The target is a phosphotransferase from Pseudomonadota, possibly a single domain of it.

Target sequence: MQTTIRVATQDDVATLFAIRTSVVQNHLSVAQMADLGITPQVLAESIRDAPCAWIAEVDGQPAAFAMVDLAEGEVFAMFVLPTHERLGLGRKLMAVAEAVLFEHHTTLFLITDGRDHIRANGFYQRLGWSKVGQVECDDVRYEKNRV

Starting antibody Fv, numbered sequentially along each chain: VH: DVQLQESGPSLVKPSQTLSLTCSVTGDDIELKAWSWIRKFPGNRLEYMGYVLTEDTAIYNPSLKSRISITRDTSKNQYYLDLNSVTTEDTATYYCANLGDGYWGQGTLVTVSA VL: DIVLTQSPATLSVTPGNSVSLSCRASQSVDDDLHWYQQKSHESPRLLIKAASERLSGIPSRFSGSGSGTDFTLSINSVETEDFGMYFCQQTDDFPFTFGGGTKLEIK

Predicted structure:
């Protein structure tokens, strides 16, 4: 089993959506994302303007991705296909995303579902992220400082 | 709204290839992963696999040498091919998107001489 | 493969009474356990995802609980439209697997 991480291009946008909509926890439909302003066109423009997204591949096949907002210092998205969980892909993607963001920011943030049963909360805490407050509904803000 | 519709033969002879089509309306298949699932007589469900892109599909290991799942984004359809069928492949076949929880109505395929 | 064992195989209940359906996994699936309903001649319908998260449009009489290896679907005050098959499914490890089902029938 060979795991690699590469920079995403505009041609990968449909794949990013397919991974994002495949998860059961923290699921959003394409329509729900569009209501939040997250569309294929918006992602394509963001990727065109800067290297802000990465795909983890297993044996040459896409399995996970991360995307950042470089201007805000945010980890915007981090999702792993259910079929490829427990392979360390999320940790590898976060390492790349954090390294890129820390080149320009001293404090990074992310927003995620804060409910106790959502696995992502434990994952971010183990990576050294700290929960700093509630945002809206069930969402919480995590932060991580440069060391 | 999103609808999934299975189509294909209801009767297939042993040793032939079972080929099914899922037509998707109300959704863009390019933006999601799409599954095939079957239900055997006796209510046992088996997850067969999914297609993510033209080059990426993941199959249940129990079927890997016999199964192919592909898509055609221009027709908004995806497909199941199951080779070398036996009577043990008699089942109701469903197309599905597990992320959103949408399933087709299912199509019964009988494998019989 | 992760084996999901559902019990009982058949559950007979008078409408208005409450029931609990069990799903036990052969190893931990964390919260990646989902509940489906399938009525006669219909496709499966997702009721509960991630052990306890009820989908929009699903009546509040349905609730899910558990984590790891032991999961329960509870139906408070069963209604006549609730009769049918109930399946659990895990998506923690590939291949994804389903339980053998519980048939909920009128007593």
């Amino acid at each position: 089993m060979q795991t690699t991480i590469r920079v995403a291009t505009q041609d990968d946008v449909a794949t990013l959506f397919a991974i994002r909509t495949s998860v059961v926890q923290n699921h959003l439909s394409v329509a729900q994302m569009a209501d939040l302003g997250i569309t294929p066109q918006v992602l394509a423009e963001s990727i065109r303007d800067a290297p802000c997204a990465w795909i983890a591949e297993v044996d040459g096949q896409p399995a996970a991705f991360a995307m950042v907002d470089l201007a805000e210092g945010e980890v915007f998205a981090m999702f792993v296909l259910p079929t490829h969980e427990r392979l360390g892909l999320g940790r590898k993607l976060m390492a790349v995303a954090e390294a890129v963001l820390f080149e320009h920011h001293t404090t990074l943030f992310l927003i995620t579902d804060g409910r106790d049963h959502i696995r992502a909360n434990g994952f971010y805490q183990r990576l050294g992220w700290s929960k700093v407050g509630q945002v809206e509904c069930d969402d919480v803000r995590y932060e991580k400082n440069r060391v | 709204d999103v609808q999934l519709q299975e189509s294909g033969p209801s009767l297939v002879k042993p040793s032939q290839t079972l080929s099914l089509t899922c037509s998707v309306t109300g959704d863009d298949i390019e933006l999601k992963a799409w599954s095939w699932i079957r239900k055997f007589p006796g209510n046992r469900l088996e997850y067969m696999g999914y297609v993510l892109t033209e080059d990426t599909a993941i199959y249940n290991p129990s079927l890997k040498s016999r199964i192919s799942i592909t898509r055609d984004t221009s027709k908004n359809q995806y497909y199941l091919d199951l080779n070398s069928v036996t009577t043990e492949d008699t089942a109701t076949y469903y197309c599905a998107n597990l992320g959103d929880g949408y399933w087709g109505q299912g199509t019964l395929v009988t494998v019989s001489a | 493969d992760i084996v999901l064992t559902q019990s009982p195989a058949t559950l007979s209940v008078t409408p208005g009474n409450s029931v609990s359906l069990s799903c036990r996994a052969s190893q931990s699936v964390d919260d990646d356990l989902h509940w489906y309903q399938q009525k006669s001649h219909e496709s499966p319908r997702l009721l509960i995802k991630a052990a306890s998260e009820r989908l929009s449009g699903i009546p509040s009489r349905f609730s899910g609980s558990g984590s790891g290896t032991d999961f329960t679907l509870s139906i408070n005050s069963v209604e006549t439209e609730d009769f049918g098959m109930y399946f659990c499914q895990q998506t923690d490890d590939f291949p994804f697997t389903f339980g053998g089902g519980t048939k909920l029938e009128i007593k």

All structures and outcomes described here were predicted by computation, and none was measured.

Heavy Gly99Ser/light Asp92Tyr came out ahead in the prediction and became the baseline. In CDR-H3, Ser99 hydrogen-bonded to the backbone of target Thr21, replacing glycine's backbone bond to target His27. In CDR-L3, Asp92 had formed a salt bridge with target Arg86 but sat near target Glu85. Tyrosine removed that like-charge pairing, lay against Arg86 and made a backbone hydrogen bond to it, although light Asp30 lost its own bridge to Arg86. Either mutation could account for the gain.

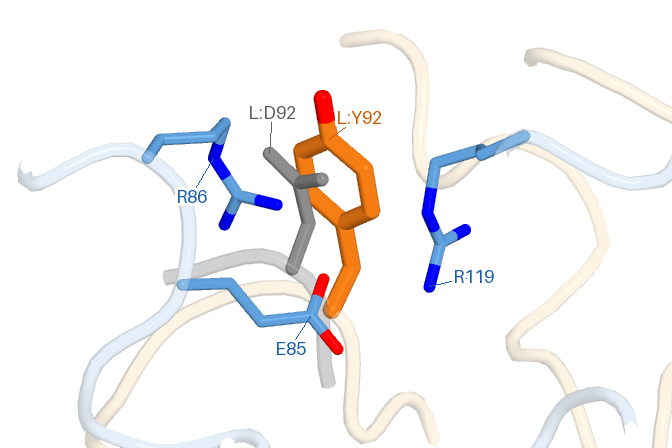
Light Asp92Tyr near target Glu85, Arg86 and Arg119, with the old side chain gray, the new one orange and the target blue. Throughout, dashed lines are the polar contacts of just the one model drawn; the text follows the consensus of the predictions, so the two can differ.

Heavy Leu31Phe/Tyr50Trp/Ser99Lys fell far behind the baseline. No reliable binding arrangement emerged, so the new contacts could not be read. In CDR-H1, Leu31 had nestled among target Ala14, Phe17, Val30 and Pro40, while Tyr50 in CDR-H2 had hydrogen-bonded to target Thr83. All three replacements were larger, suggesting crowding.

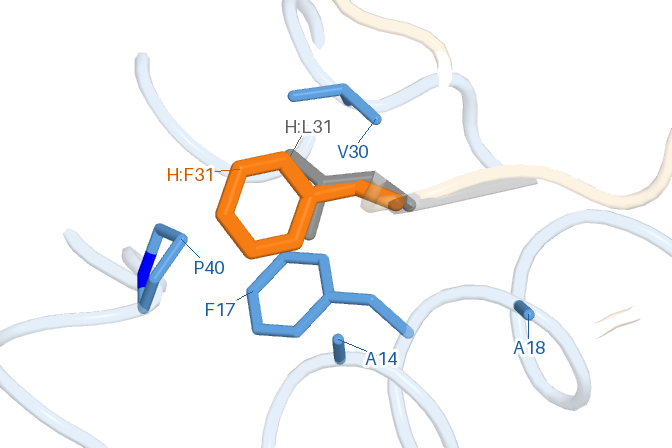
Heavy Leu31Phe with target Ala14, Phe17, Ala18, Val30 and Pro40.

Heavy Tyr50Asn/light Asp31Tyr finished about level and was not kept. Asn50 gave up tyrosine's hydrogen bond and most of its packing with target Thr83. In CDR-L1, Tyr31 rested on target His117, as aspartate had. New contacts elsewhere, including a hydrogen bond from light Glu53 to His117, may have offset the loss.

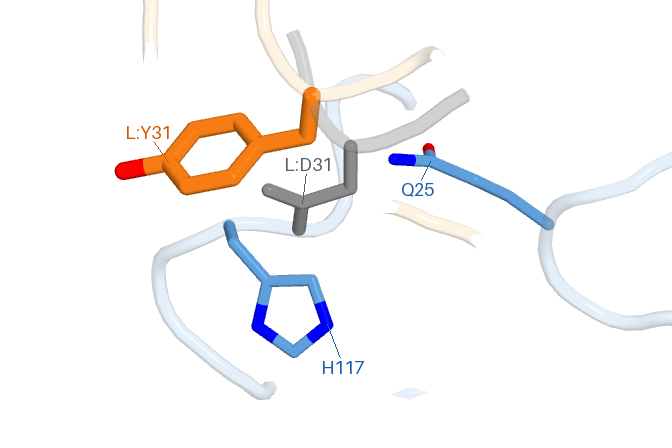
Light Asp31Tyr beside target Gln25 and His117.

With heavy Glu30Gln/Asp55Ser and light Asp31Glu, the prediction hardly moved, and the baseline stood. Gln30 loosened the contact with target Ala14, Ser55 stayed at the fringe of target Gln61, and Glu31 still lay against target His117. The bonds from heavy Asp100 to target His27 and from light Glu53 to target Arg115 disappeared without evident net cost.

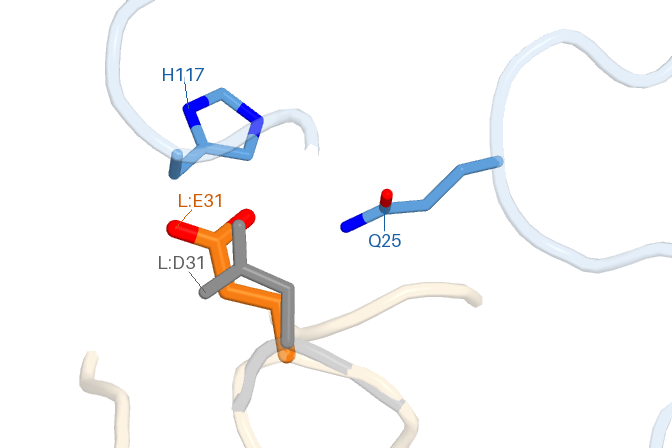
Light Asp31Glu beside target Gln25 and His117.

Heavy Tyr50Thr/Leu52Phe came out far behind, with no trustworthy model of the complex. Leu52 in CDR-H2 had fitted against target Ala18 and Leu81. Since a smaller residue at heavy 50 had been tolerated earlier, the bulky ring at 52 was the likelier cause, though it was not tested alone.

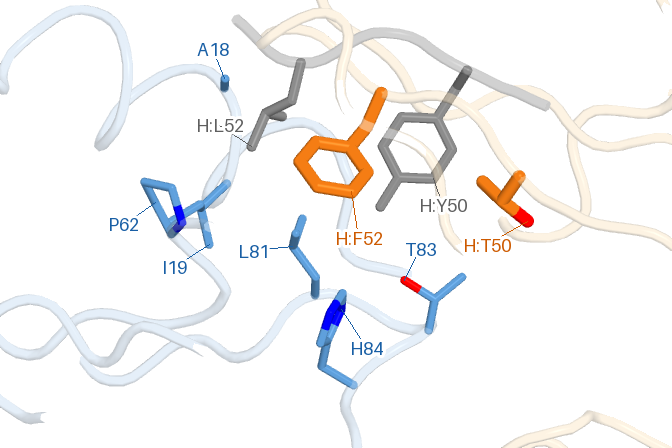
Heavy Tyr50Thr/Leu52Phe with target Ala18, Leu81, Thr83 and His84.

Light Ala50Arg, in CDR-L2, ended behind the baseline. Alanine had only grazed target Val24, whereas arginine packed against Val24 and Gln25 and hydrogen-bonded to the backbone of target His117. It also brought a positive charge close to target Arg119, and the salt bridges from light Asp30 to Arg119 and light Glu53 to target Arg115 were lost. Repulsion and disturbed neighbors probably outweighed the added contact.

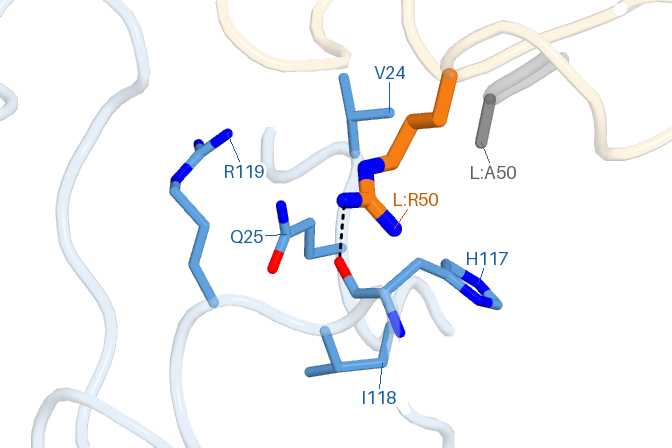
Light Ala50Arg among target Val24, Gln25, His117 and Arg119.

Heavy Lys32Ala moved ahead in the prediction and became the baseline. This CDR-H1 lysine had only brushed target Ala18, Thr21 and Val30, and alanine remained marginal. Nearby, heavy Thr56 gained a hydrogen bond to target Gln61 and heavy Ser99 settled against target Ser22, while heavy Leu31 lost its backbone bond to Ala18. Removing a long, charged side chain with no partner may have let the loops seat better.

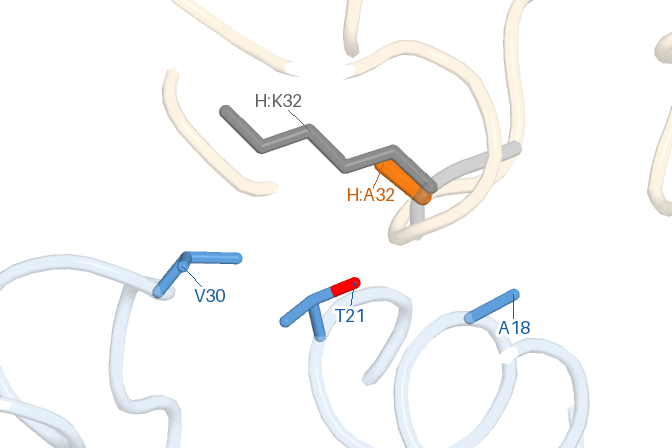
Heavy Lys32Ala near target Ala18, Thr21 and Val30.

Heavy Glu30Gly/light Asp31Leu roughly tied with the new baseline and was set aside. Glycine surrendered most of the packing on target Ala14, while leucine made firmer contact with target His117. The effects may have cancelled, but both positions had already varied with little consequence.

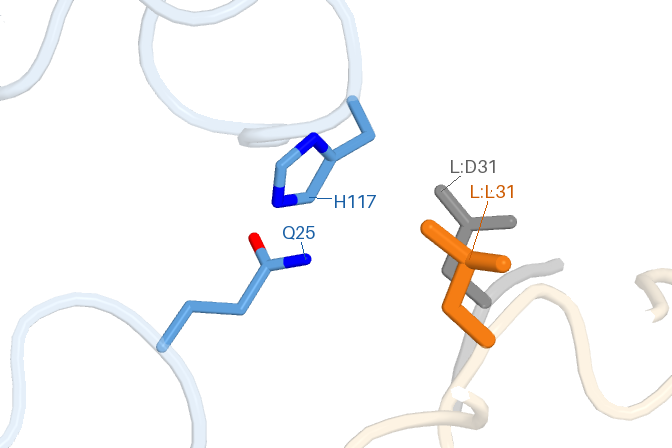
Light Asp31Leu beside target Gln25 and His117.

Heavy Glu30Phe with light Lys49Phe/Phe96His dropped far behind. Phe30 retained the contact with target Ala14. At light framework position 49, phenylalanine still touched target Val24 but could not reproduce lysine's hydrogen bond to its backbone. In CDR-L3, the more polar His96 largely lost phenylalanine's packing against target Pro82 and Thr83. The light-chain losses offered a plausible explanation, without singling out either mutation.

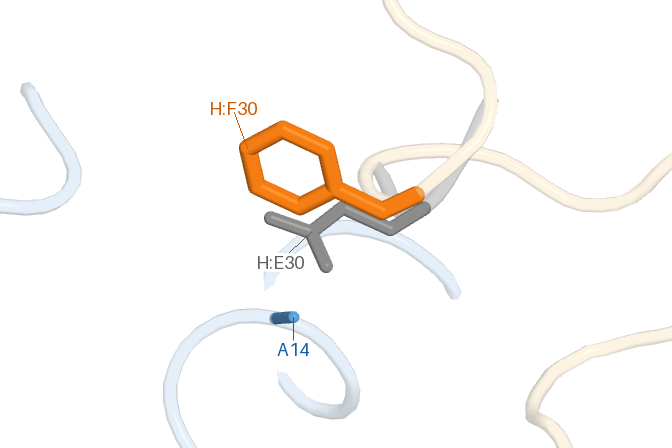
Heavy Glu30Phe next to target Ala14.

Light Asp30Glu left the prediction essentially unchanged and was not adopted. The longer CDR-L1 side chain formed a salt bridge with target Arg119, which aspartate scarcely reached in this baseline. The bridge brought no clear benefit, perhaps because light Asp32 already paired with that arginine.

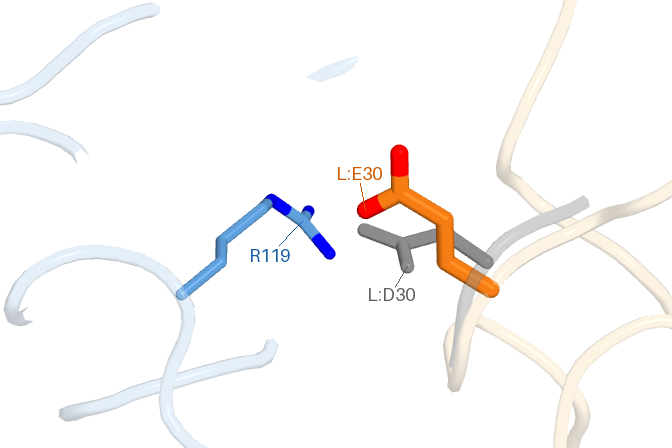
Light Asp30Glu with target Arg119.

Light His34Leu also came out about even, so histidine stayed. Its ring, at the end of CDR-L1, had leaned on target Val24, and leucine made only glancing contact there. That packing therefore seemed to contribute little.

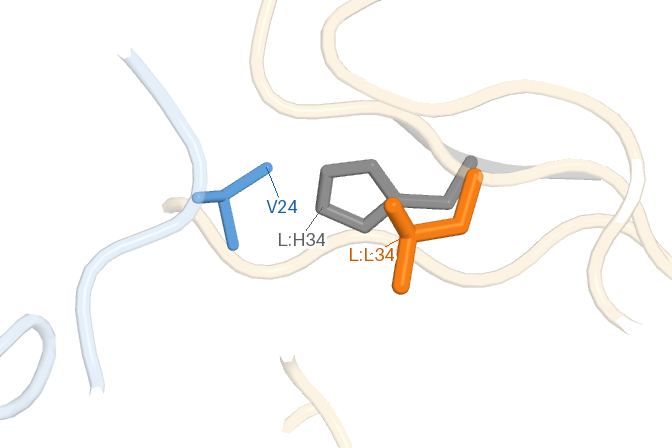
Light His34Leu next to target Val24.

Heavy Ala33Val/Thr56Ser/Ile58Lys came out ahead and was carried forward as the baseline. In CDR-H1, valine filled out toward target Ser22, which alanine had hardly reached. In CDR-H2, Ser56 stayed against target Gln61 without threonine's hydrogen bond, and Lys58 lay on target Thr83 where isoleucine had contacted His84. Heavy Leu52 also picked up target Pro62. A snugger fit may explain the gain, but the individual contributions were unresolved.

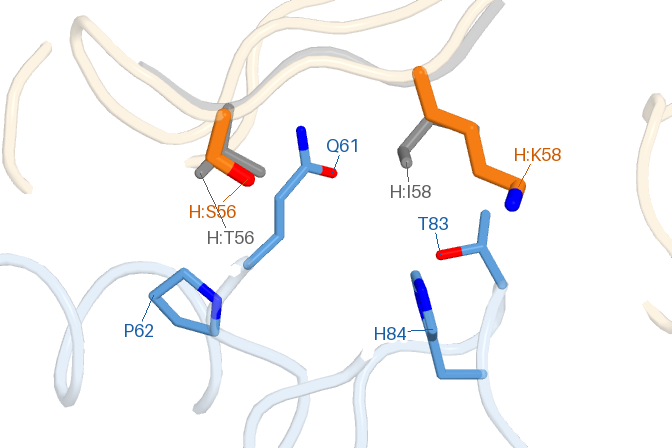
Heavy Thr56Ser/Ile58Lys with target Gln61, Pro62, Thr83 and His84.

Heavy Lys58Trp with light Asp31Asn/Tyr92Arg slipped behind. Trp58 traded target Thr83 for His84, and Asn31 gained a hydrogen bond to the backbone of target His117. Arg92 preserved tyrosine's packing and backbone bond with target Arg86, but put a positive charge beside both Arg86 and Arg119. That repulsion was a likely cost, despite a new salt bridge from light Asp93 to Arg86.

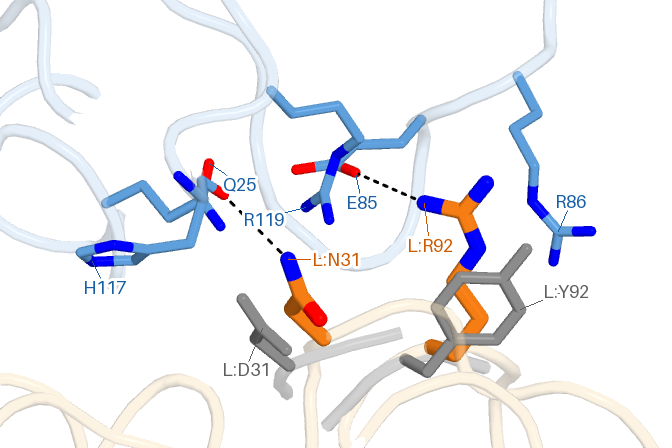
Light Asp31Asn/Tyr92Arg with target Gln25, Arg86, His117 and Arg119.

For heavy Val33Gly/light Asp32Asn, the prediction was far behind the baseline. Glycine gave up most of the packing on target Ser22, and heavy Leu52 lost target Pro62. In CDR-L1, Asn32 avoided aspartate's like-charge approach to target Glu85, but reduced the salt bridge with target Arg119 to a neutral hydrogen bond. Lost charge pairing, lost packing or a more flexible loop could each have contributed, and new hydrogen bonds elsewhere did not compensate.

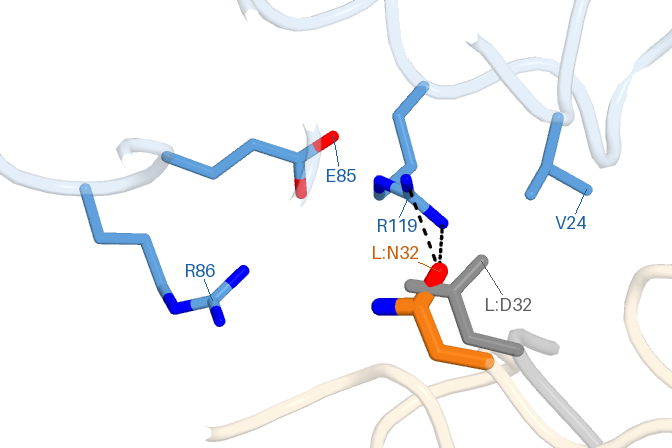
Light Asp32Asn near target Glu85, Arg86 and Arg119.

Heavy Leu31Trp/light Ala50Trp landed far behind. Trp31 kept leucine's contacts and added target Val13, while Trp50 spread over target Val24, Gln25 and Ile118. Heavy Leu52, however, lost target Leu81. The contacts did not readily explain so large a drop, though the big rings may have strained the fit.

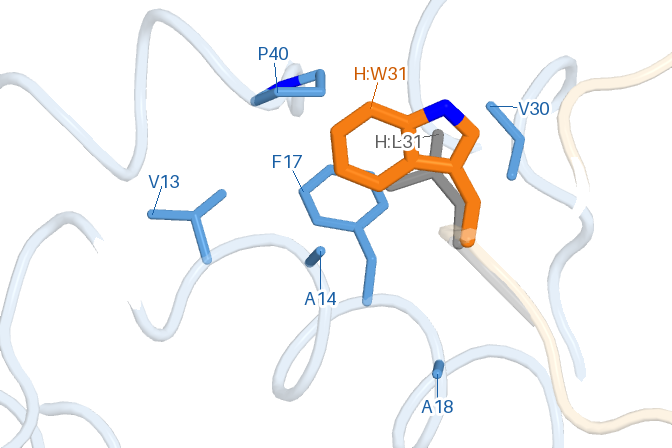
Heavy Leu31Trp among target Val13, Ala14, Phe17, Val30 and Pro40.

The best design overall combined heavy Lys32Ala/Ala33Val/Thr56Ser/Ile58Lys/Gly99Ser with light Asp92Tyr. It came out far ahead of the starting antibody in the prediction, with a confidently modelled interface.

Final sequence: VH: DVQLQESGPSLVKPSQTLSLTCSVTGDDIELAVWSWIRKFPGNRLEYMGYVLTEDSAKYNPSLKSRISITRDTSKNQYYLDLNSVTTEDTATYYCANLSDGYWGQGTLVTVSA VL: DIVLTQSPATLSVTPGNSVSLSCRASQSVDDDLHWYQQKSHESPRLLIKAASERLSGIPSRFSGSGSGTDFTLSINSVETEDFGMYFCQQTYDFPFTFGGGTKLEIK

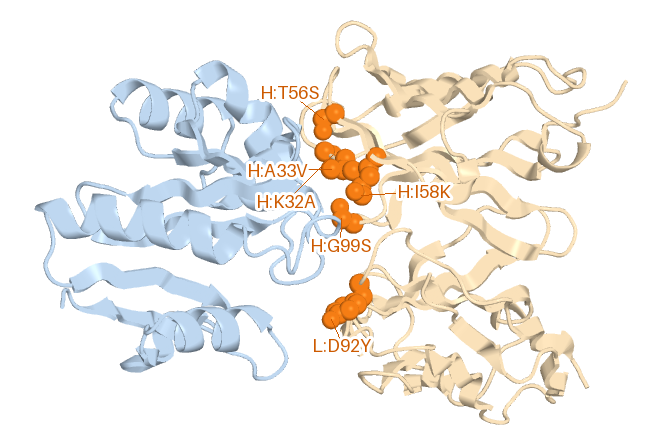
The whole final complex, with the target pale blue, the binder pale orange and side chains that differ from the start as orange spheres.

On the heavy chain, the predictions favored moderately sized hydrophobic residues: Leu31 against target Ala14, Phe17, Val30 and Pro40, Val33 against Ser22, and Leu52 against Ala18, Pro62 and Leu81. They also favored a small residue at heavy 32, and the best design had a small hydrogen-bond donor, heavy Ser99, facing the backbone of target Thr21. Heavy Tyr50 and Lys58 and light Phe94 and Phe96 surrounded target Thr83, although Tyr50 appeared replaceable by asparagine.

On the light chain, the predictions favored an acidic residue at 32 to pair with target Arg119 and a neutral aromatic at 92 to lie against target Arg86. Light 30, 31 and 34 tolerated the changes tried, at least in some designs. Most of these preferences were inferred from mutations made together. The features to avoid were positive charge near the target's arginines, large rings at heavy 31 and 52, and enlargement of light Ala50, where extra contact came only with poorer predicted binding.